# Fitting a minibinder to a polar patch on a restriction endonuclease

How does a protein grip a surface that water already serves well? The site on this restriction endonuclease offered loops with exposed backbone, flanked by helices bearing asparagine, serine, glutamine and lysine. A binder covering such groups had to make up for the hydrogen bonds they lost to water.

The target sequence: MTGREFELYCRDILQEAGWRAALTPGSGDQGADIIAEKEDRRVVIQCKFYNGTVGNKAVQEAYAAAAFQDAPYAVVVTNSVFTKSAHQLAHKNGVLLMHHSDLPRLELIVTSGAGSR

The starting minibinder, 89 residues long: DWVVLEIDENGYEISIDEDGLGIDIDEEDYLIIFDKNGKLKEVVDQDTGANVKDDPKLRKEALKLAEERAKKLPKKYRDKILKEIKKNQ

The two are predicted to dock like this:
């Protein structure tokens, strides 16, 4: 599976869960891979299909992308795991860190107050 | 106990805990992880997500960048972290 295929997979999961989810253009945007909307909630999602651990860069990209898109929620979704530093940075910045298996429950997670900007 | 160290305003972080040493070089797009015994575990290209630990050229590049960042650390941590980096070069 490629990084692009993972983005499509994540989009499809979100669409199946009732989100209006669309891939952003494939180059040059501010780190957003997917913009997902459900009701009045807008979520910017950065997808990371990694053979290695996911670090701070992914968190910073999602944070910046949400700010750029004026979206109240920022998410990093991966097939892998995150460093402890990434968890601390995400907590500080209000970024949500998820494994792709959590995506069907995104609405519950964002409505619980986690990760809001 | 574990410690997250920020090297400068660019968001570099060095962490040390019971699981090992992590060096996150966001401007150069590498994440470098050593295990608790100081052995190199991961060299992640954060653009592609590839663990390039076994690519001699990329490994050397990443470890050189990690060394340059570690030299900016407070003296308390610098020598220990530099030792771990050099051990794996």
């Amino acid at each position: 599976m490629t990084g692009r295929e993972f983005e499509l997979y994540c989009r499809d999961i979100l669409q199946e869960a009732g989100w209006r989810a669309a891939l952003t253009p494939g180059s040059g945007d501010q780190g957003a891979d997917i913009i997902a909307e459900k009701e009045d909630r807008r979520v910017v999602i950065q997808c990371k299909f990694y053979n290695g651990t996911v670090g701070n860069k992914a968190v910073q990209e999602a944070y910046a992308a949400a700010a750029f898109q004026d979206a109240p929620y920022a998410v990093v979704v991966t097939n892998s795991v995150f460093t402890k530093s990434a968890h601390q940075l995400a907590h500080k910045n209000g970024v949500l860190l998820m494994h792709h298996s959590d995506l069907p429950r995104l609405e519950l997670i964002v409505t619980s107050g986690a990760g809001s900007r | 106990d574990w410690v997250v160290l920020e090297i400068d305003e660019n968001g570099y972080e060095i962490s040390i805990d019971e699981d090992g040493l992590g060096i996150d070089i966001d401007e150069e797009d590498y994440l470098i992880i050593f295990d608790k015994n100081g052995k190199l575990k991961e060299v992640v290209d954060q653009d592609t997500g590839a663990n390039v630990k076994d690519d001699p050229k990329l490994r050397k590049e990443a470890l050189k960048l990690a060394e340059e960042r570690a030299k900016k650390l407070p003296k308390k941590y610098r020598d220990k972290i530099l030792k771990e980096i050099k051990k794996n070069q």

Nothing was measured at the bench: all structures and effects on binding were computed predictions.

At the start, binder residues L31, I33, E42, V44, Q46 and G49 lay along the target's Y50–T53 loop. Binder D24 and E13 hydrogen-bonded to target N56, and binder W2 rested against target K84 and Q88. The binder's D29 and D47 formed salt bridges with target K57, and its D17 and D19 with target K84. Each mutant was made from the running best, initially this design.

## 1. D19K and E42V

The first mutant, D19K with E42V, came out far behind in the prediction, and could not be placed reliably on the target. Binder D19 had paired with target K84, while binder E42 had hydrogen-bonded to the backbone and side chain of target T53. Either substitution was a plausible culprit: lysine reversed a complementary charge, and valine's side chain could not hydrogen-bond.

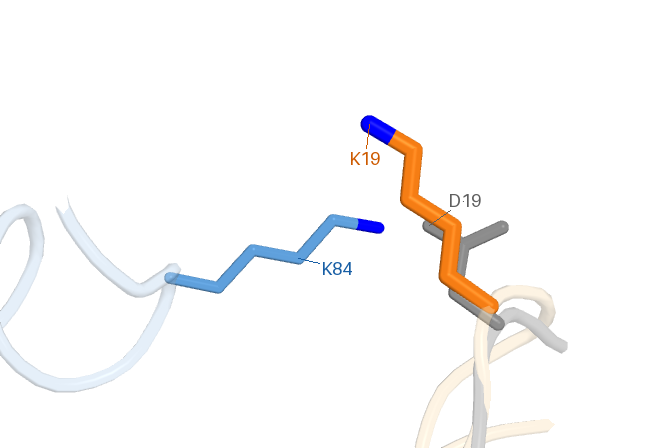
D19K beside target K84, overlaid on the earlier pose, with the old side chain gray, the new one orange and the target blue. The close-ups each come from a single predicted structure, whose polar contacts are dashed; the text goes by what most predictions agree on, which may be fewer bonds.

## 2. V4L and L31K

Together, V4L and L31K were predicted to be very harmful. Binder V4 had only grazed target Q88, but binder L31 had nestled against target T53 and T83. No dependable complex emerged, perhaps because a charged lysine was costly to bury where leucine had covered the threonines.

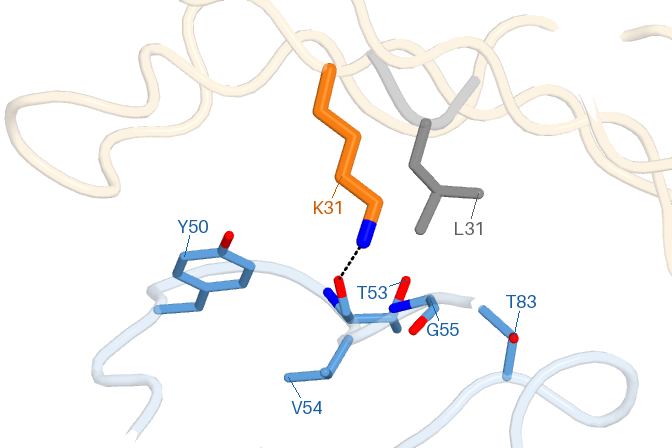
L31K with target Y50, T53, V54, G55 and T83.

## 3. I7E and A70I

With I7E and A70I, the modelled interaction got stronger, and this mutant became the running best. Neither position kept up any contact with the target, before or after. Elsewhere, the backbone of binder Y12 gained a hydrogen bond to target S85. An indirect effect on the binder's shape was possible, though neither substitution could be credited alone.

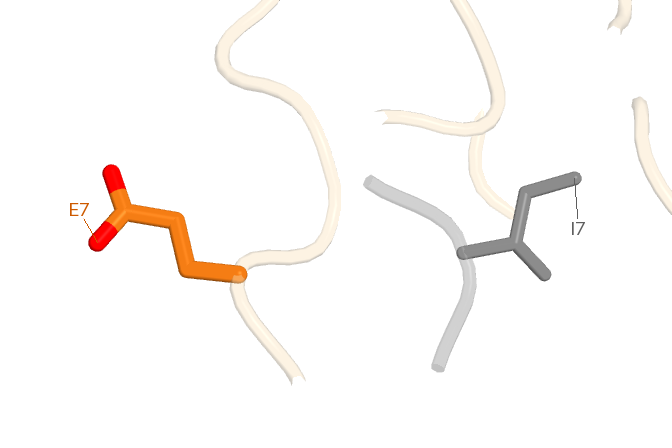
I7E, with the old binder overlaid on the new pose and no target residue near enough to draw.

## 4. N10Y, Y12W and V44N

Combining N10Y, Y12W and V44N gave a predicted loss. At binder position 12, tryptophan kept the backbone hydrogen bonds to target N56 and S85, but its packing shifted from target S85 and Q88 to Q88, L89 and K92. Binder Y10 lost the asparagine's faint contact with target Q60 and L89. Binder N44 merely brushed target G52 and T53, where valine had sat against G52, so looser packing at the loop may have contributed.

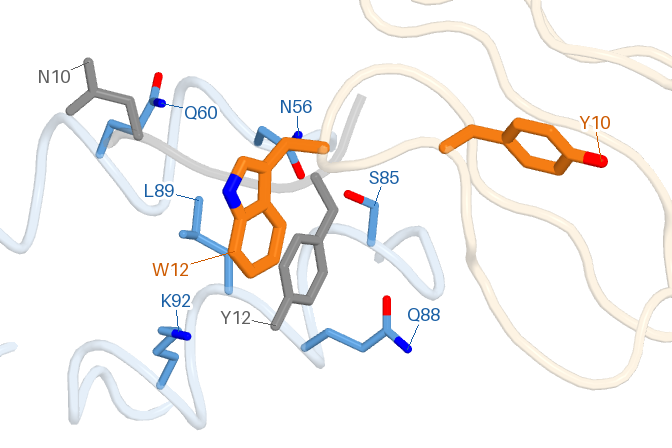
Y12W and N10Y with target N56, Q60, S85, Q88, L89 and K92.

## 5. E7D and L31T

The pair E7D and L31T was predicted to diminish binding. Binder position 7 stayed clear of the target. At position 31, leucine's packing against target T53 and T83 gave way to glancing contact with G55 and T83, suggesting that threonine was too short. Binder D24 gained contacts with target G55 and T83, but binder Y12 lost its hold on target N56, S85 and Q88.

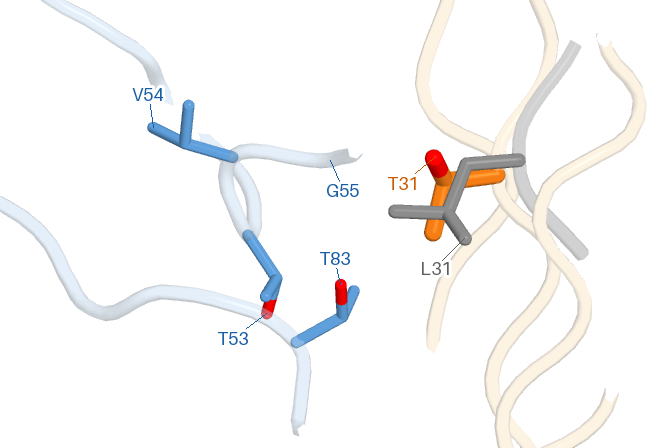
L31T with target T53, V54, G55 and T83.

## 6. G22A, D24E and D55N

The mutant carrying G22A, D24E and D55N came out ahead in the prediction, and all three substitutions were carried forward. Like the aspartate, binder E24 lay against target N56 and hydrogen-bonded to its backbone, but it also bonded to the side chain. Glutamate's extra methylene plausibly supplied the reach. Binder positions 22 and 55 made no lasting target contact, yet could have contributed indirectly. Elsewhere, binder W2 gained packing with target S85 and Q88, and binder N51 with the target's own N51, while binder Q46 lost its packing with target K57.

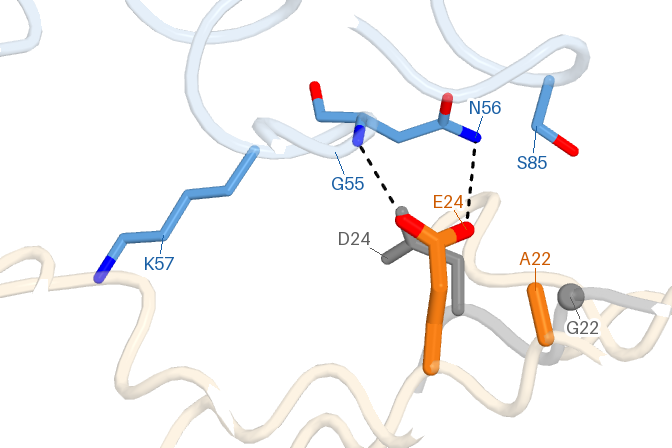
D24E and G22A with target G55, N56, K57 and S85.

## 7. E24W, I33F and D45N

A large predicted loss followed E24W, I33F and D45N, leaving the binder's placement uncertain. Binder E24 had bonded to target N56, binder I33 had leaned on target T53, and binder D45 had skimmed target Y50. Tryptophan could not accept hydrogen bonds as the carboxylate had, and the new aromatic rings may have crowded the interface.

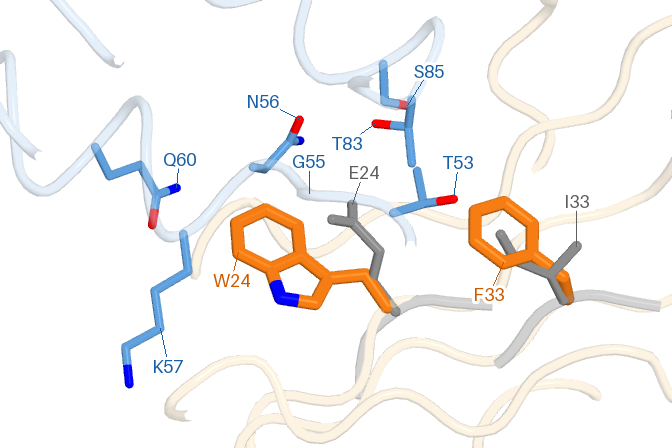
E24W and I33F overlaid on the earlier pose, with target residues including T53, N56 and T83.

## 8. E24P, I33M and N51Y

The modelled interaction got far weaker with E24P, I33M and N51Y. The old side chains had met target N56, T53 and N51, respectively; the new ones could not be located with confidence. Proline was a reasonable suspect, since it removed the carboxylate and put a backbone-constraining ring into a strand, but it was not tried alone.

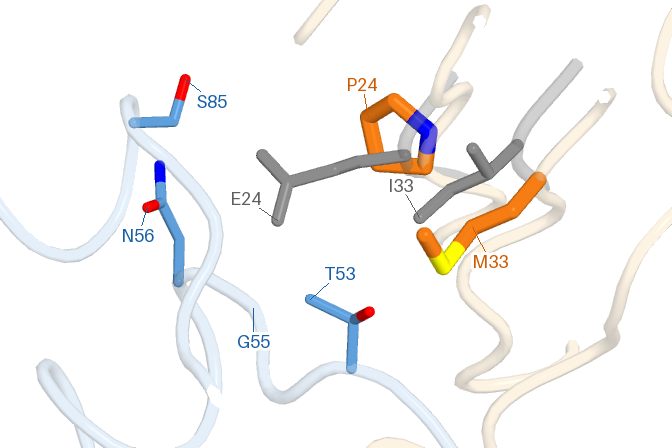
E24P and I33M overlaid on the earlier pose, with target T53, G55, N56 and S85.

## 9. D29E, V44T and Q46E

D29E, V44T and Q46E together fell behind in the prediction. Binder E29 preserved the salt bridge to target K57, and binder T44 added packing with target Y50 and a hydrogen bond to the T53 backbone. However, binder E46 lost glutamine's bonds to the backbone of target T53 and G55, and binder I33 slipped off T53. Glutamine's amide could both donate and accept hydrogen bonds, which may have suited that backbone better than a carboxylate did.

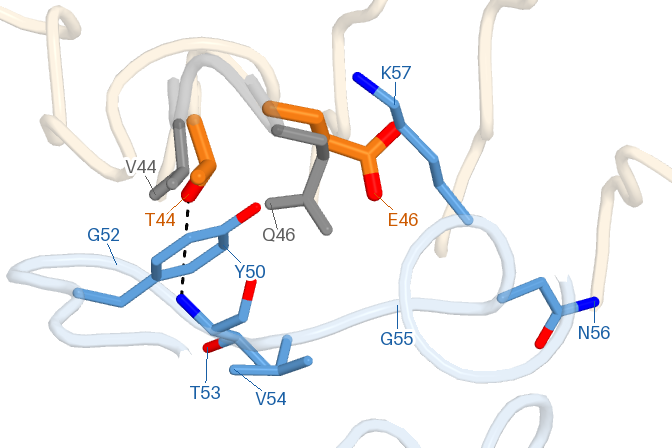
Q46E and V44T with target Y50 and G52 through K57.

## 10. I33H, D47I and N51L

The set I33H, D47I and N51L was predicted to diminish binding sharply. Binder H33 still met target T53, and binder L51 met target G52 as well as N51. Binder I47, though, gave up the salt bridge to target K57, and binder E42 lost its bond to the target's T53 backbone. These losses may have outweighed both the new hydrogen bonds elsewhere and the removal of a negative charge near target E61.

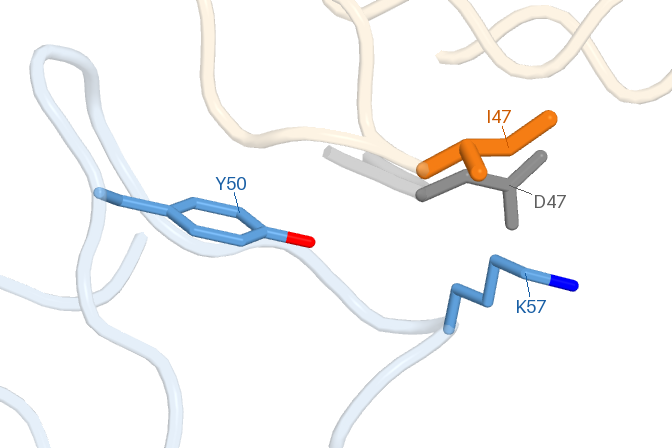
D47I with target Y50 and K57.

## 11. Y12Q and Q46F

Y12Q with Q46F was highly harmful in the prediction, and no trustworthy arrangement was found. In this comparison, binder Y12 had rested against target K57. Binder Q46 had bonded through its backbone to target Y50, and through its side chain to the backbone of target T53 and G55. Phenylalanine could not make those side-chain bonds, which probably explained part of the loss.

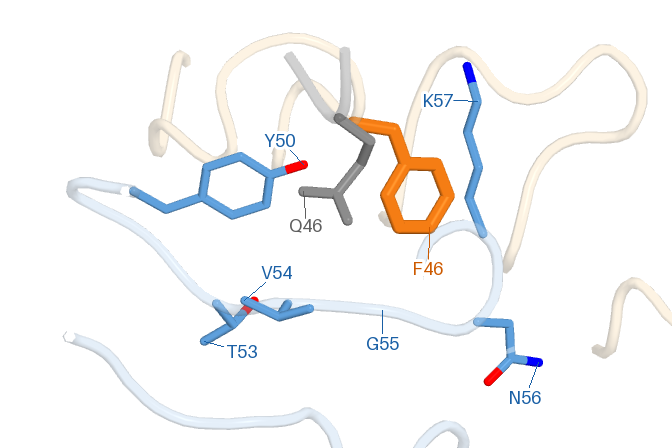
Q46F with target Y50 and T53 through K57.

## 12. E42D and D45P

Introducing E42D and D45P made the modelled interaction much weaker and left its geometry unresolved. Binder E42 had touched target G52 and hydrogen-bonded to T53, whereas binder D45 had scarcely reached target Y50. Aspartate kept the charge but may have been too short; alternatively, proline may have distorted the strand that carried both positions.

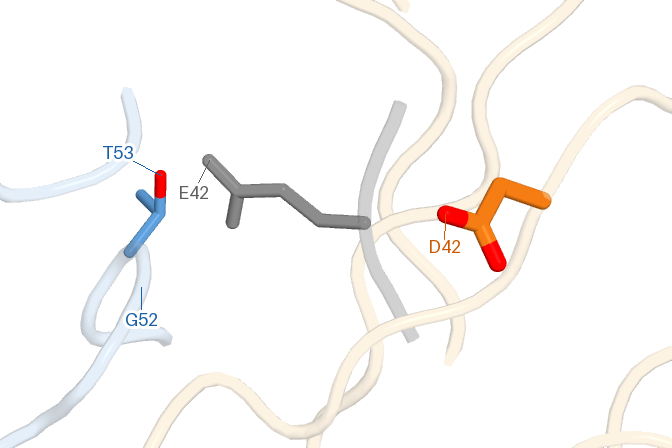
E42D overlaid on the earlier pose, with target G52 and T53.

## 13. E13A and G49H

The mutant with E13A and G49H finished far behind in the prediction, without a reliable bound structure. Binder E13 had hydrogen-bonded to target S85, and binder G49 had bonded backbone to backbone with target N51. Alanine removed a polar group, and histidine may have obstructed a close approach that glycine allowed.

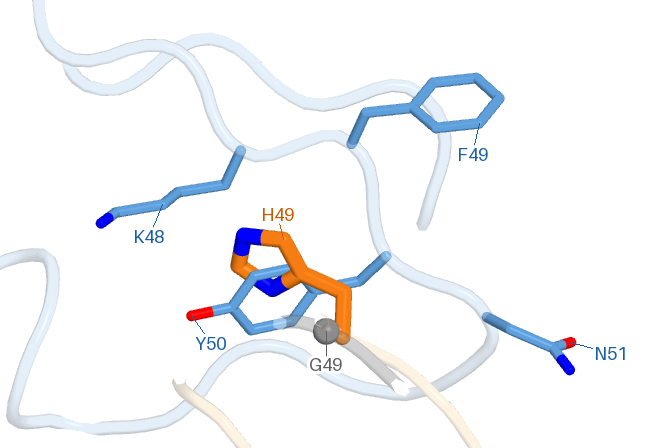
G49H overlaid on the earlier pose, with target K48, F49, Y50 and N51.

## 14. D45V, G49V and N51S

D45V, G49V and N51S brought a steep predicted loss. Binder G49 and N51 had both engaged target N51, while binder D45 had been marginal. The mutant's position was too uncertain to reveal new contacts. As with histidine, valine at position 49 may have disfavored a loop shape open to glycine, although neither mutant isolated that substitution.

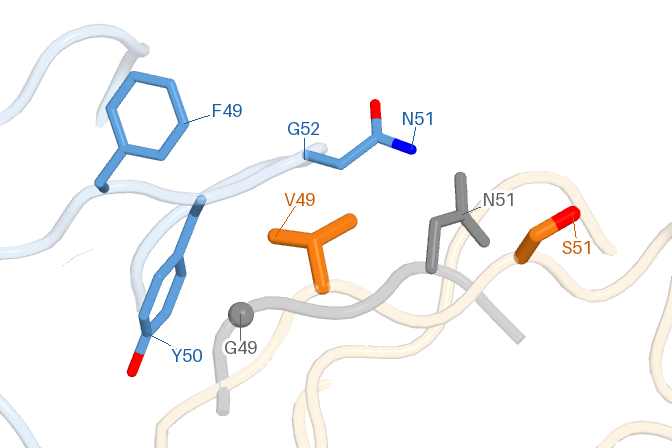
G49V and N51S overlaid on the earlier pose, with target F49, Y50, N51 and G52.

## 15. E13D and S15A

E13D plus S15A was predicted to be harmful. Binder D13 lost glutamate's hydrogen bond to target S85, presumably for lack of reach, while binder position 15 stayed in faint contact with that serine. Binder W2 also came away from target S85 and Q88. New contacts from binder Q46 to target K57 and binder G49 to target G52 apparently did not compensate.

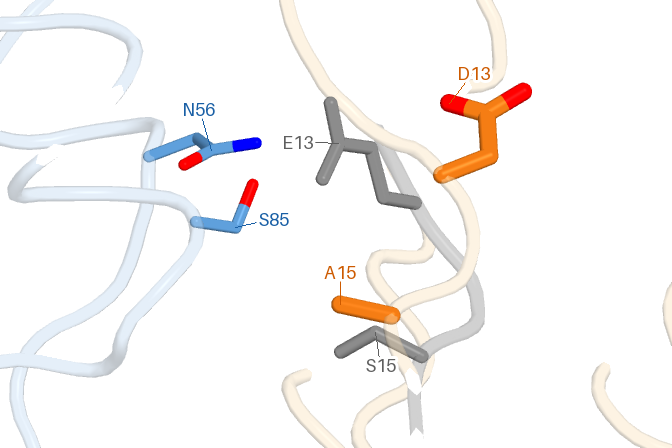
E13D and S15A with target N56 and S85.

## 16. E6G and N88Y

Together, E6G and N88Y were predicted to boost binding, and both entered the running best. Binder position 6 sat in a loop and position 88 in the second helix. Neither engaged the target steadily before or after, so the contacts did not explain the gain.

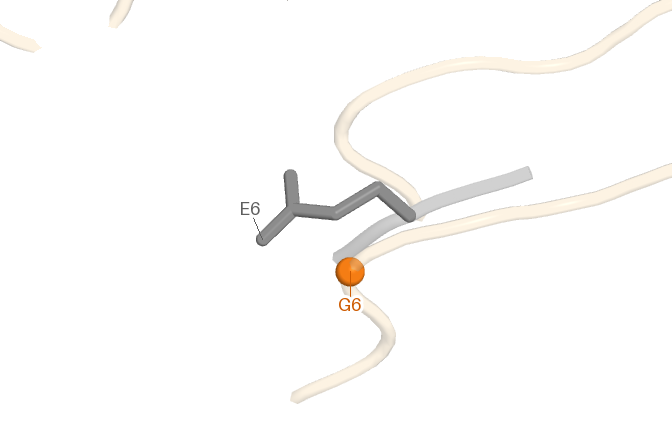
E6G, with no target residue close enough to draw.

## 17. Y12H, E42Q and D45N

With Y12H, E42Q and D45N, the modelled interaction got weaker. Binder Q42 retained the hydrogen bonds to target T53, and binder N45 still only grazed target Y50. Binder H12, however, lost tyrosine's contacts with target N56, S85 and Q88, and binder N10 and V44 lost packing with target Q60 and Y50, respectively. These losses seemed the likelier cause, despite new polar contacts from binder G11, E13 and D17.

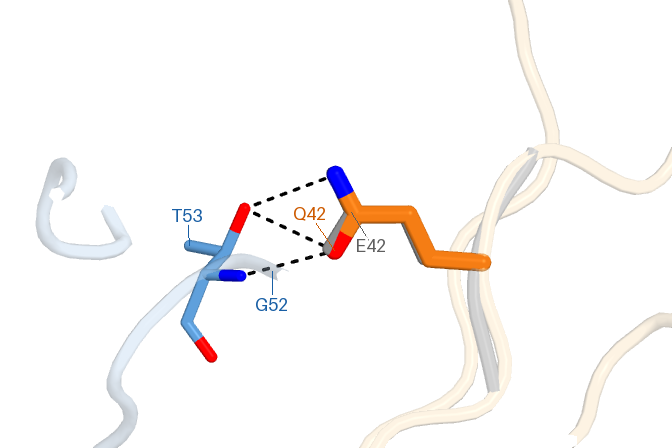
E42Q with target G52 and T53.

## What the predictions favored

The overall best was mutant 16, which came out far ahead of the start in the prediction and had a confidently modelled interface. It carried E6G, I7E, G22A, D24E, D55N, A70I and N88Y.

Its sequence: DWVVLGEDENGYEISIDEDGLAIEIDEEDYLIIFDKNGKLKEVVDQDTGANVKDNPKLRKEALKLAEERIKKLPKKYRDKILKEIKKYQ

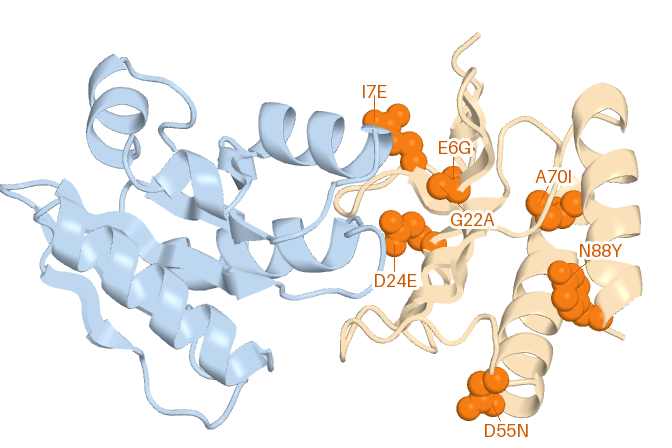
The final complex, with the target pale blue, the binder pale orange and side chains that differ from the start as orange spheres.

Among the retained substitutions, only D24E contacted the target steadily, so positions outside the interface also mattered. Because substitutions always came in groups, the preference at any one position remained an inference.

Above all, the predictions favored polar groups matched to the target's exposed backbone: binder E24 at target N56, binder E42 at target T53, and binder Q46 at target T53 and G55. Glycine at binder position 49 suited the backbone pairing with target N51, and tyrosine at position 12 suited target N56, S85 and Q88. Around these bonds, the predictions favored the binder's aliphatic L31, I33 and V44 over target Y50, G52, T53 and T83, its W2 against target K84 and Q88, and its acidic D29 and D47 beside target K57.

They disfavored mutants that shortened the binder's glutamates at 13 or 42, made its aliphatic patch polar, put proline into its strands, or removed the acid at 47. They also went strongly against those with bulkier replacements at 24, 46 or 49, where the binder met the target's backbone.